User: I'm looking at a nanobody against a four helix bundle protein from Pseudomonadota. Both chains are numbered straight through from their first residue, not by an antibody scheme.
The target sequence is MFVKYDELRVYKLAYSSALDIHHQSLQFPKIEQYGGLADQLRCSSKSICANIAEGLEKLSSRDEEKRFLSIARGSCAEVIIWLKFCRDLKYLSAESSAQFIQNYDDISKMIYAMIQKRKKNS
The starting nanobody is QVQLAESGGGLVQPGGSLRLSCSASGGTVLPYEMGWYRQAPGKQRELVASIIGLYYPYTNYADSVKGRFTISRDNVEKRVYLEMNNLKPEDTAVYYCNAERGNSEYWGQGTQVTVSS

The predicted pose of the binder on its target:
């Protein structure tokens, strides 16, 4: 069954989360805005979206699909690391940090389930 | 564990308006994915509106309510709203608040909306 990537629940979550990350990062100190934690967060969070989209392109092989989804999961782990720095440096409140960390952990688990489903079908 | 509670239901005349509210408790944050469903007697539960995201949310609506209903969220008060305008008898149903978090799904108890002359 062909499913367009932008109809996927996990893609919508990842995209909305990347916009929220971008919004929150604008509040970070100026030193972080260029080459710092704000830039790292924005890049890593948007990479998740790009890799989900690329893996789900209509003619991707199952191996290519799994590879891009695995890269997207790696970017989830990276975002979580940056969020922990932002929490500990107090660029984000404990509540906001917990919210984002939980959300990216959820996205990672959803991508993992997709990878496992592809393994069974190949 | 997230617990959801709906309010704002009632009896209203055709063409009237109601605002439903859903509060979320038991967690530290309002779930990222929330929505409203409804179920009329003898029918399957159907999606009415959904909202995904915090600051830049997507919204989605059933065709039957598009242009009349509006979903919104208040992250400070940890509430999701359904503003229902130009209500019709076919909108009569129990309305349920829903939240999803990862692979978990949460439902409220429901609130009755009755549109009748």
């Amino acid at each position: 069954m062909f499913v367009k990537y932008d109809e996927l629940r996990v893609y919508k979550l990842a995209y909305s989360s990347a916009l929220d990350i971008h919004h929150q990062s604008l509040q970070f100190p100026k030193i972080e805005q260029y080459g710092g934690l704000a830039d790292q967060l924005r890049c890593s969070s948007k990479s998740i979206c790009a890799n989900i989209a690329e893996g789900l392109e209509k003619l991707s092989s199952r191996d290519e699909e799994k590879r891009f989804l695995s890269i997207a999961r790696g970017s989830c782990a990276e975002v979580i690391i940056w969020l922990k720095f932002c929490r500990d440096l107090k660029y984000l409140s404990a509540e906001s940090s917990a919210q984002f960390i939980q959300n990216y952990d959820d996205i990672s688990k959803m991508i993992y389930a997709m990878i496992q489903k592809r393994k069974k079908n190949s | 564990q997230v617990q959801l509670a709906e309010s704002g239901g009632g009896l209203v005349q055709p063409g009237g308006s109601l605002r439903l509210s859903c509060s979320a408790s038991g967690g530290t944050v309002l779930p990222y994915e929330m929505g409203w469903y409804r179920q009329a007697p003898g029918k399957q539960r159907e999606l009415v509106a959904s909202i995904i995201g915090l600051y830049y949310p997507y919204t989605n609506y059933a065709d039957s309510v598009k242009g009349r209903f509006t979903i919104s969220r208040d992250n400070v008060e940890k509430r999701v709203y359904l503003e229902m305008n130009n209500l019709k008898p076919e909108d009569t149903a129990v309305y349920y608040c829903n939240a999803e978090r990862g692979n978990s799904e949460y439902w409220g108890q429901g609130t009755q909306v009755t549109v009748s002359s």
How does this design sit on the target?

Reply: All three CDR loops rest on a helical face of the bundle. Every structure and binding verdict here is a prediction from a computed model; nothing is measured. In CDR1, the binder's Val29 packs against target Gln99, Tyr32 reaches Leu13 and Asp20, and Glu33 forms a salt bridge with Arg9. In CDR2, Leu54, Tyr55 and Tyr56 all make backbone hydrogen bonds to target Asp20. In CDR3, Glu100 also pairs with Arg9, while Arg101 lies against Gln102 and Asp106.

User: Would I52L/Y55W, both in CDR2, strengthen how the binder grips the target?

Reply: No, binding is predicted to stay roughly where it was. Leu52 settles on target Lys12, Leu13 and Ser16, where Ile52 only grazed Leu13 and Ser16. Trp55 keeps Tyr55's backbone hydrogen bond to Asp20 and adds contact with His23 and Phe100. The contacts grow without a predicted gain, and they don't explain why. The starting design remains the current lead.

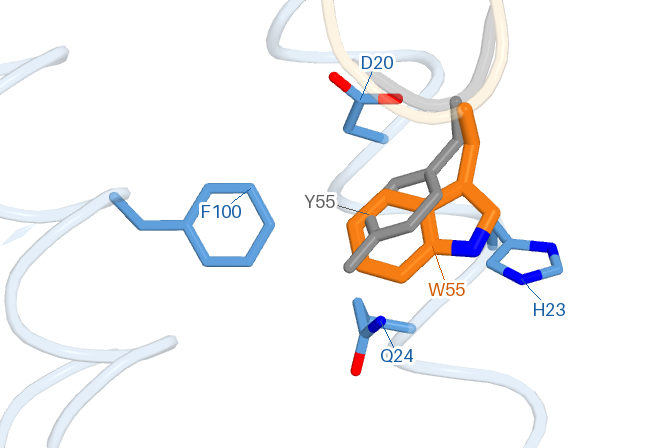
Close-up of Y55W, with the old side chain gray, the new one orange and target residues Asp20, His23, Gln24 and Phe100 blue. These views use one predicted model apiece and draw its polar contacts as dashes; only those that persist from model to model count as bonds in the text.

User: In a hypothetical where the current lead acquires L30R in CDR1, which direction would binding move?

Reply: Upward, most likely, by a plain margin in the predictions. Leu30 hardly meets target Gln99, whereas Arg30 makes a backbone hydrogen bond to it. Nearby, Tyr32 gives up its hydrogen bond to Asp20 and moves onto Gln99. Part of the benefit may be charge, since target Glu95 is close by. L30R is carried forward.

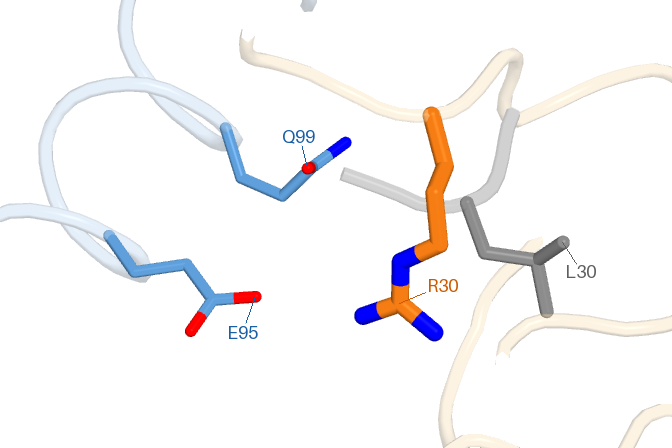
Close-up of L30R beside target residues Glu95 and Gln99.

User: What does Y56Q, in CDR2, do to the binder's affinity for the target?

Reply: It lowers it, according to the model. Tyr56 packs on target Leu19, Asp20 and His23, with hydrogen bonds to His23 and, through its backbone, to Ser16 and Asp20. Gln56 keeps the hydrogen bonds to Asp20 and His23 but loses the packing and the bond to Ser16. The likely reason is that glutamine lacks the broad aromatic ring. Tyr56 stays.

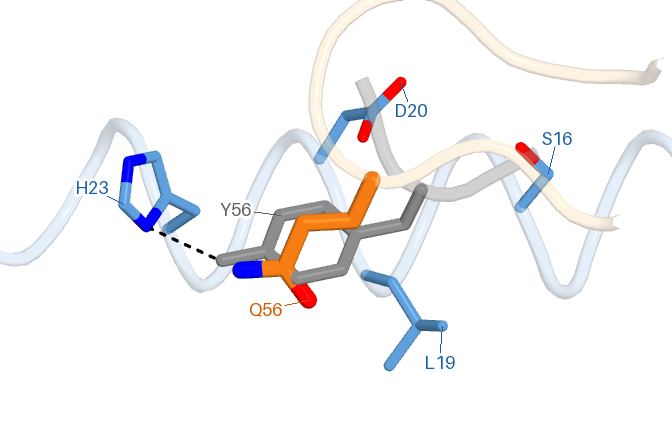
Close-up of Y56Q with target residues Ser16, Leu19, Asp20 and His23.

User: Would V29L, in CDR1, strengthen the grip?

Reply: No, the predicted grip weakens. Val29 lies on target Ala98, Gln99 and Gln102, and Leu29 touches the same three residues. The contact pattern therefore doesn't explain the loss; the extra bulk may simply fit less well. The current lead keeps Val29.

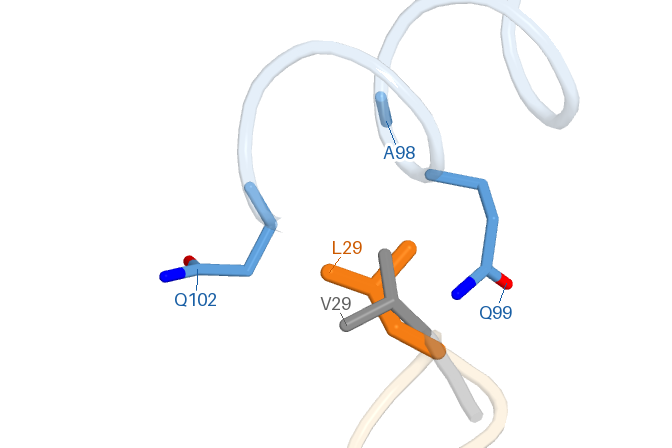
Close-up of V29L with target residues Ala98, Gln99 and Gln102.

User: Suppose the current lead takes on Y55D in CDR2. Which way would binding go?

Reply: Probably nowhere; the prediction stays flat. Tyr55 packs on target Asp20, and Asp55 puts a second negative charge near it. Tyr56 also loses its hydrogen bonds to Asp20 and His23. Those changes look unfavorable, so the level result suggests that Tyr55 contributes little here. The lead is unchanged.

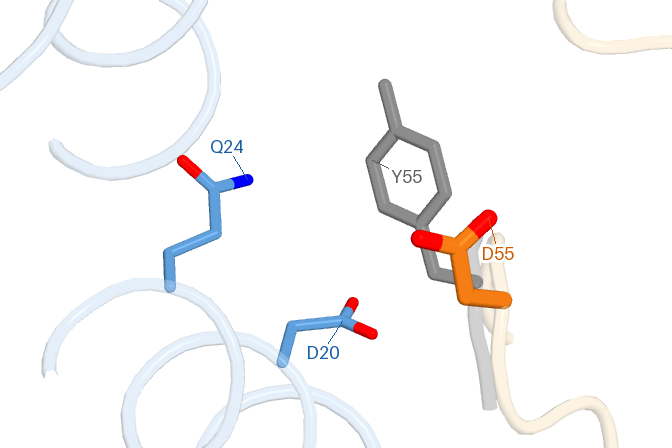
Close-up of Y55D near target residues Asp20 and Gln24.

User: What does I52F, also in CDR2, do to affinity?

Reply: It lowers it by a large margin, as modeled. Ile52 packs on target Lys12 and Leu13. With Phe52, the model no longer settles on a placement it can trust, so new contacts can't be read. The larger aromatic ring may be too big for this spot. Ile52 stays.

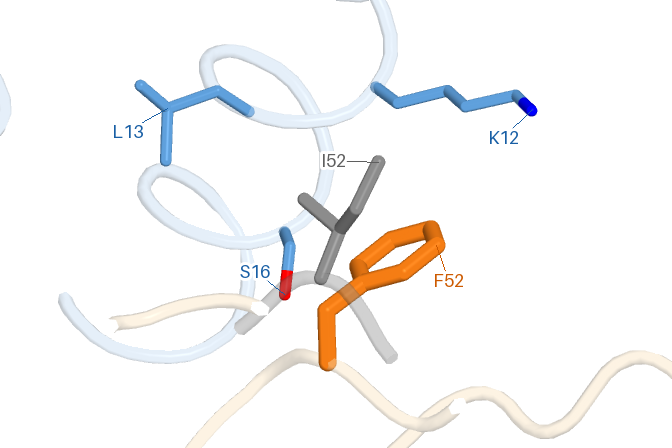
Close-up of I52F with target residues Lys12, Leu13 and Ser16.

User: Would V29T, back in CDR1, strengthen how the binder holds on?

Reply: No, binding is expected to hold about level. Thr29 rests on the same target residues as Val29: Ala98, Gln99 and Gln102. Elsewhere, the side chain of the binder's Asn103 gains a hydrogen bond to the backbone of target Lys109, while Tyr56 loses its backbone bond to Asp20. Threonine is close to valine in size, which may be why it is tolerated. The lead doesn't change.

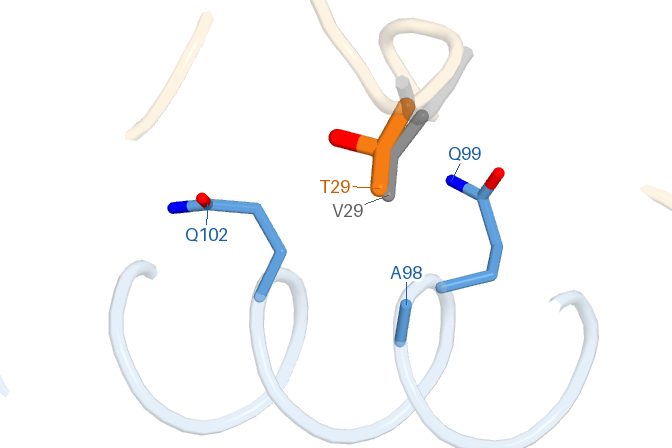
Close-up of V29T with target residues Ala98, Gln99 and Gln102.

User: If the current lead acquires L54S in CDR2, which direction would binding move?

Reply: Downward, most likely. Leu54 packs on target Gln99. Ser54 gives up that contact and instead makes hydrogen bonds to Asp20 through both its backbone and its side chain. The predicted loss suggests that the new polar contacts don't make up for the missing greasy surface. Leu54 stays.

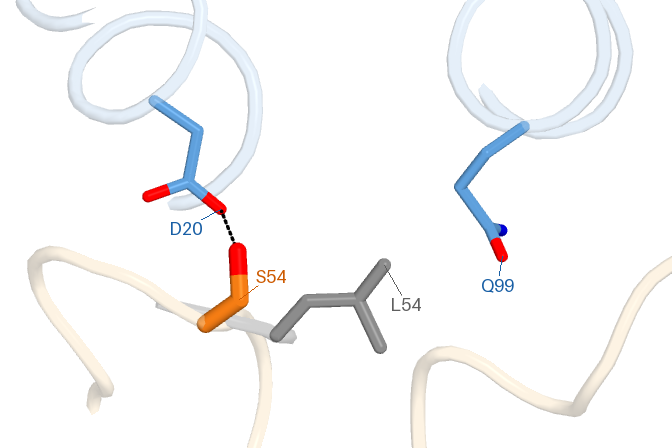
Close-up of L54S with target residues Asp20 and Gln99.

User: What does V29D, in CDR1, do to the binder's affinity?

Reply: It lowers it sharply in the predictions. Val29's packing on target Ala98, Gln99 and Gln102 disappears, and Asp29 sits near Glu95, another negative charge. Arg30's backbone bond to Gln99 and a salt bridge from the binder's framework Lys78 to Glu95 go too. Charge repulsion is a likely contributor. Val29 is kept.

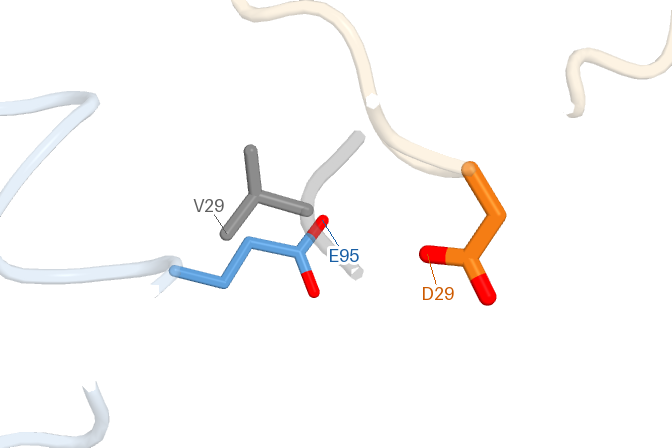
Close-up of V29D near target residue Glu95, with the old binder laid onto the new pose.

User: Would Y32E, in CDR1, strengthen binding?

Reply: Yes, it is predicted to strengthen it by a plain margin. Tyr32 packs on target Leu13, Gln99 and Asn103. Glu32 keeps Leu13 and Asn103, lets go of Gln99, and adds a hydrogen bond to Asn103. That polar partner may help the acid fit here. The current lead now carries L30R and Y32E.

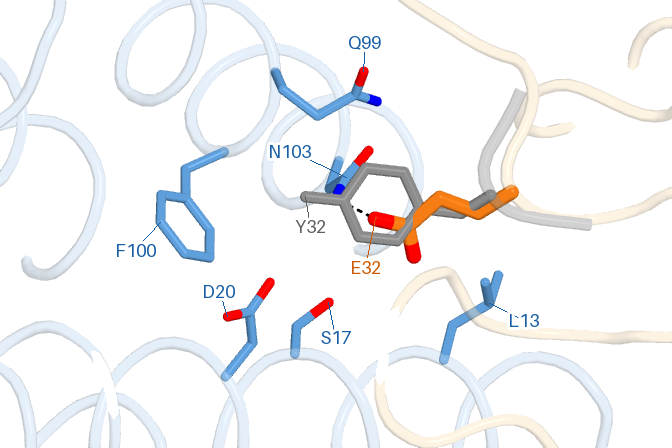
Close-up of Y32E with target residues Leu13, Ser17, Asp20, Gln99, Phe100 and Asn103.

User: With that lead, which direction would Y55W in CDR2 move binding?

Reply: Downward, most likely. Tyr55 and Trp55 both pack on target Asp20, so the position itself shows no clear change. Nearby, Glu32 shifts its packing from target Asn103 to Asp106, placing two acids together, which may account for some of the loss. Tyr55 stays.

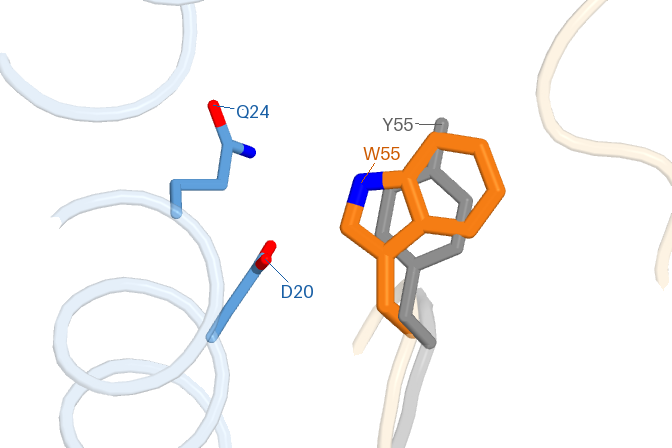
Close-up of Y55W with target residues Asp20 and Gln24.

User: What does I52L, on its own this time, do to affinity?

Reply: It lowers it, the model suggests. Ile52 packs on target Arg9, Lys12 and Leu13, while Leu52 loses Arg9. Glu32 gains a salt bridge with Arg9 but again moves from Asn103 to Asp106. The two side chains are equally greasy, so the difference may lie in shape. Ile52 remains in the lead.

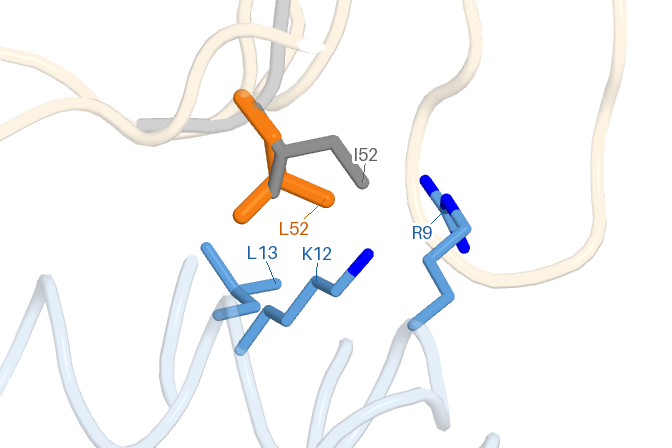
Close-up of I52L with target residues Arg9, Lys12 and Leu13.

User: Would N103D, in the binder's CDR3, strengthen the grip?

Reply: No, the grip is predicted to weaken. The side chain of the binder's Asn103 hydrogen-bonds to the backbone of target Lys109, and Asp103 finds no steady contact in its place. The neighboring Gly102 also loses its backbone bond to Arg9. Losing these hydrogen bonds is the likeliest reason. Asn103 stays.

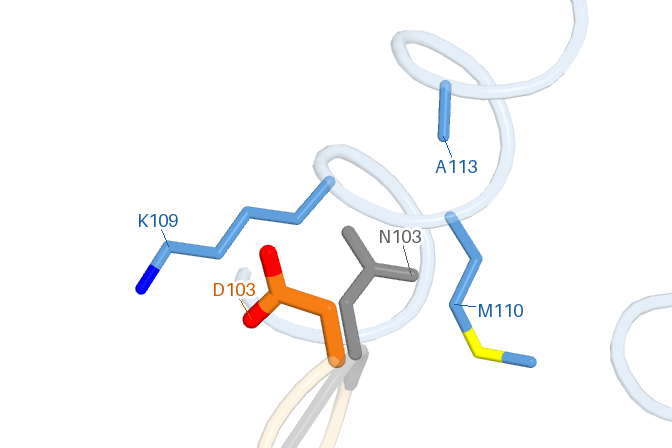
Close-up of the binder's N103D with target residues Lys109, Met110 and Ala113.

User: In a hypothetical where the current lead acquires V29F in CDR1, where would binding go?

Reply: Downward, most likely, and by a large margin. Val29 packs on target Ala98, Gln99 and Gln102, but Phe29 only grazes Gln102. The binder's Asn103 also loses its bond to Lys109. A ring this large probably doesn't fit where valine does. The lead is unchanged.

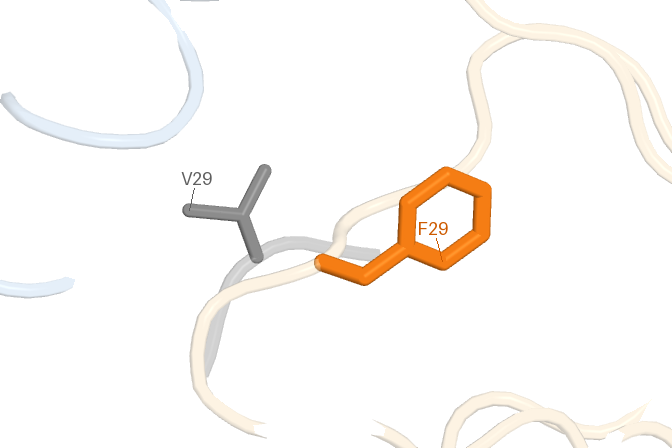
Close-up of V29F, with the old binder laid onto the new pose and no target residue near enough to draw.

User: What does E32M/E100Q, pairing CDR1 with CDR3, do to affinity?

Reply: It raises it, by a plain margin in the predictions. Met32 keeps the packing on target Leu13 and Asn103 but not Glu32's hydrogen bond to Asn103. Gln100 replaces Glu100's salt bridge to Arg9 with a hydrogen bond. Shedding two negative charges may help near target acids such as Asp106, but the mutations arrive together, so neither can be credited alone. Both join L30R in the current lead.

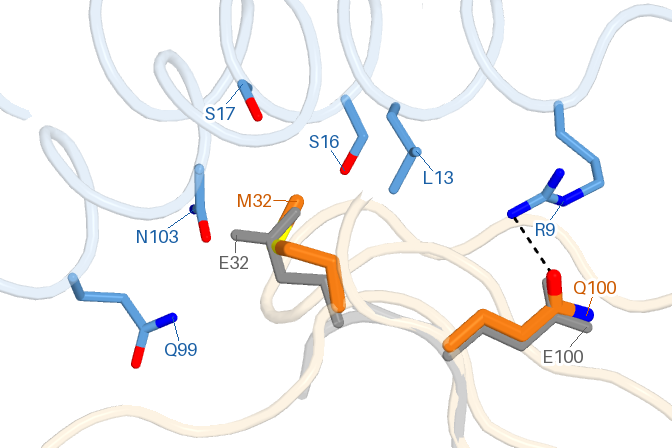
Close-up of E32M/E100Q with target residues Arg9, Leu13, Ser16, Ser17, Gln99 and Asn103.

User: Would Y55W strengthen this new lead?

Reply: No, it is predicted to weaken it greatly. Tyr55 hardly meets target Asp20, and Trp55 packs on it, yet Glu33 loses its packing on Arg9. That single lost contact seems too small to explain so large a drop, so the cause stays open. Tyr55 is kept.

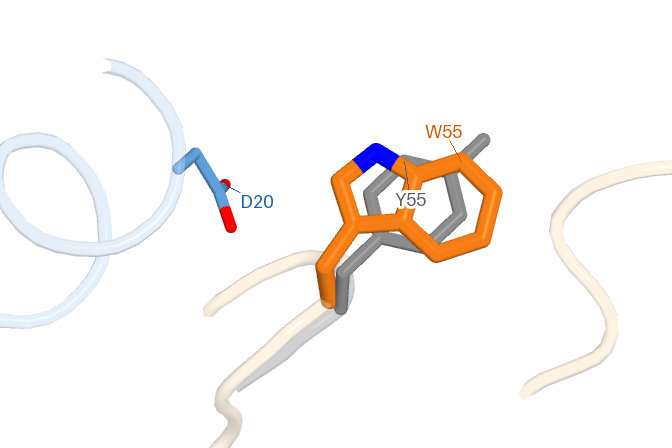
Close-up of Y55W with target residue Asp20.

User: And if the current lead acquires L54I/Y55W in CDR2, which direction would binding move?

Reply: Downward, most likely. Ile54 keeps Leu54's packing on target Gln99 and adds a backbone bond to Asp20. Trp55 gains that same kind of bond and touches Asp20, Ser96, Gln99 and Phe100. Meanwhile Tyr56 loses its packing on Asp20 and its backbone bond to Ser16, which may matter, though the pair can't be untangled. The lead stands.

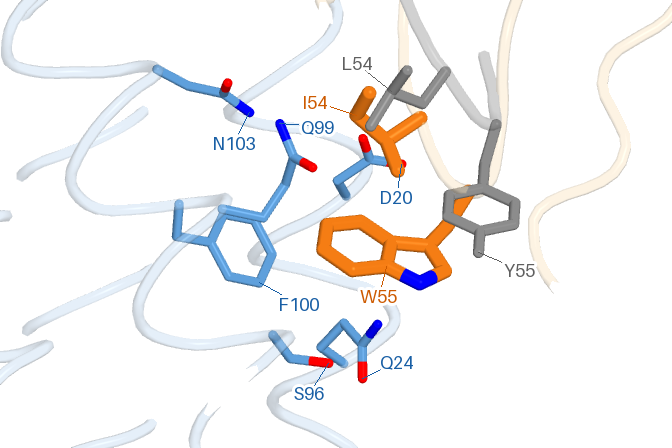
Close-up of L54I/Y55W with target residues Asp20, Gln24, Ser96, Gln99, Phe100 and Asn103.

User: Which design is best overall, then?

Reply: It is the starting nanobody with L30R, Y32M and E100Q, predicted to bind far better than the original, with a confidently modeled interface. Whether it binds in reality is unknown.
The final sequence is QVQLAESGGGLVQPGGSLRLSCSASGGTVRPMEMGWYRQAPGKQRELVASIIGLYYPYTNYADSVKGRFTISRDNVEKRVYLEMNNLKPEDTAVYYCNAQRGNSEYWGQGTQVTVSS

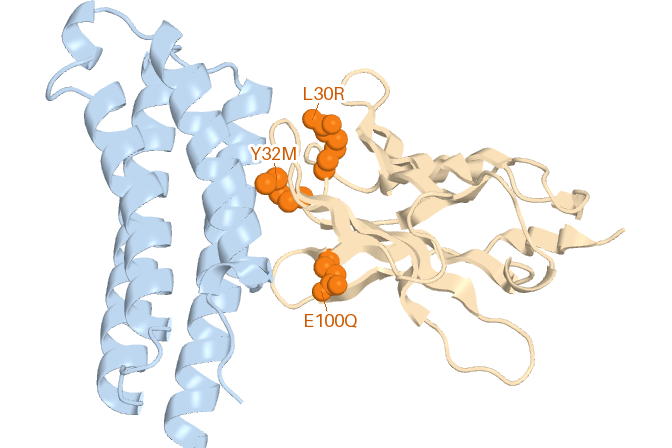
The whole final complex, with the target pale blue, the binder pale orange and the side chains that differ from the start shown as orange spheres.

User: What does this target want from a binder?

Reply: The predictions favor a compact side chain at binder position 29, against target Ala98, Gln99 and Gln102. Valine and threonine come out about level, leucine is worse, and phenylalanine and aspartate are much worse. Arginine is favored over leucine at 30, near Gln99 and Glu95.

At 32, over Leu13 and Asn103, glutamate improves on tyrosine. Methionine does better still, but only alongside Gln100, so their shares are unknown. Glu33 pairs with Arg9 and is untested.

In CDR2, keep isoleucine at 52, since leucine alone is worse and phenylalanine far worse. Keep leucine at 54 against Gln99, where serine is predicted to weaken the grip; isoleucine was tried only with Trp55. Keep the broad ring of Tyr56 over Leu19 and Asp20. Position 55 tolerates aspartate in one background, but tryptophan never helps, even when it adds contacts.

In CDR3, asparagine suits 103, where it bonds to the backbone of Lys109, and aspartate does not. Above all, avoid oversized rings at 29 and 52 and a negative charge at 29, and don't assume that adding contacts will raise the predicted affinity.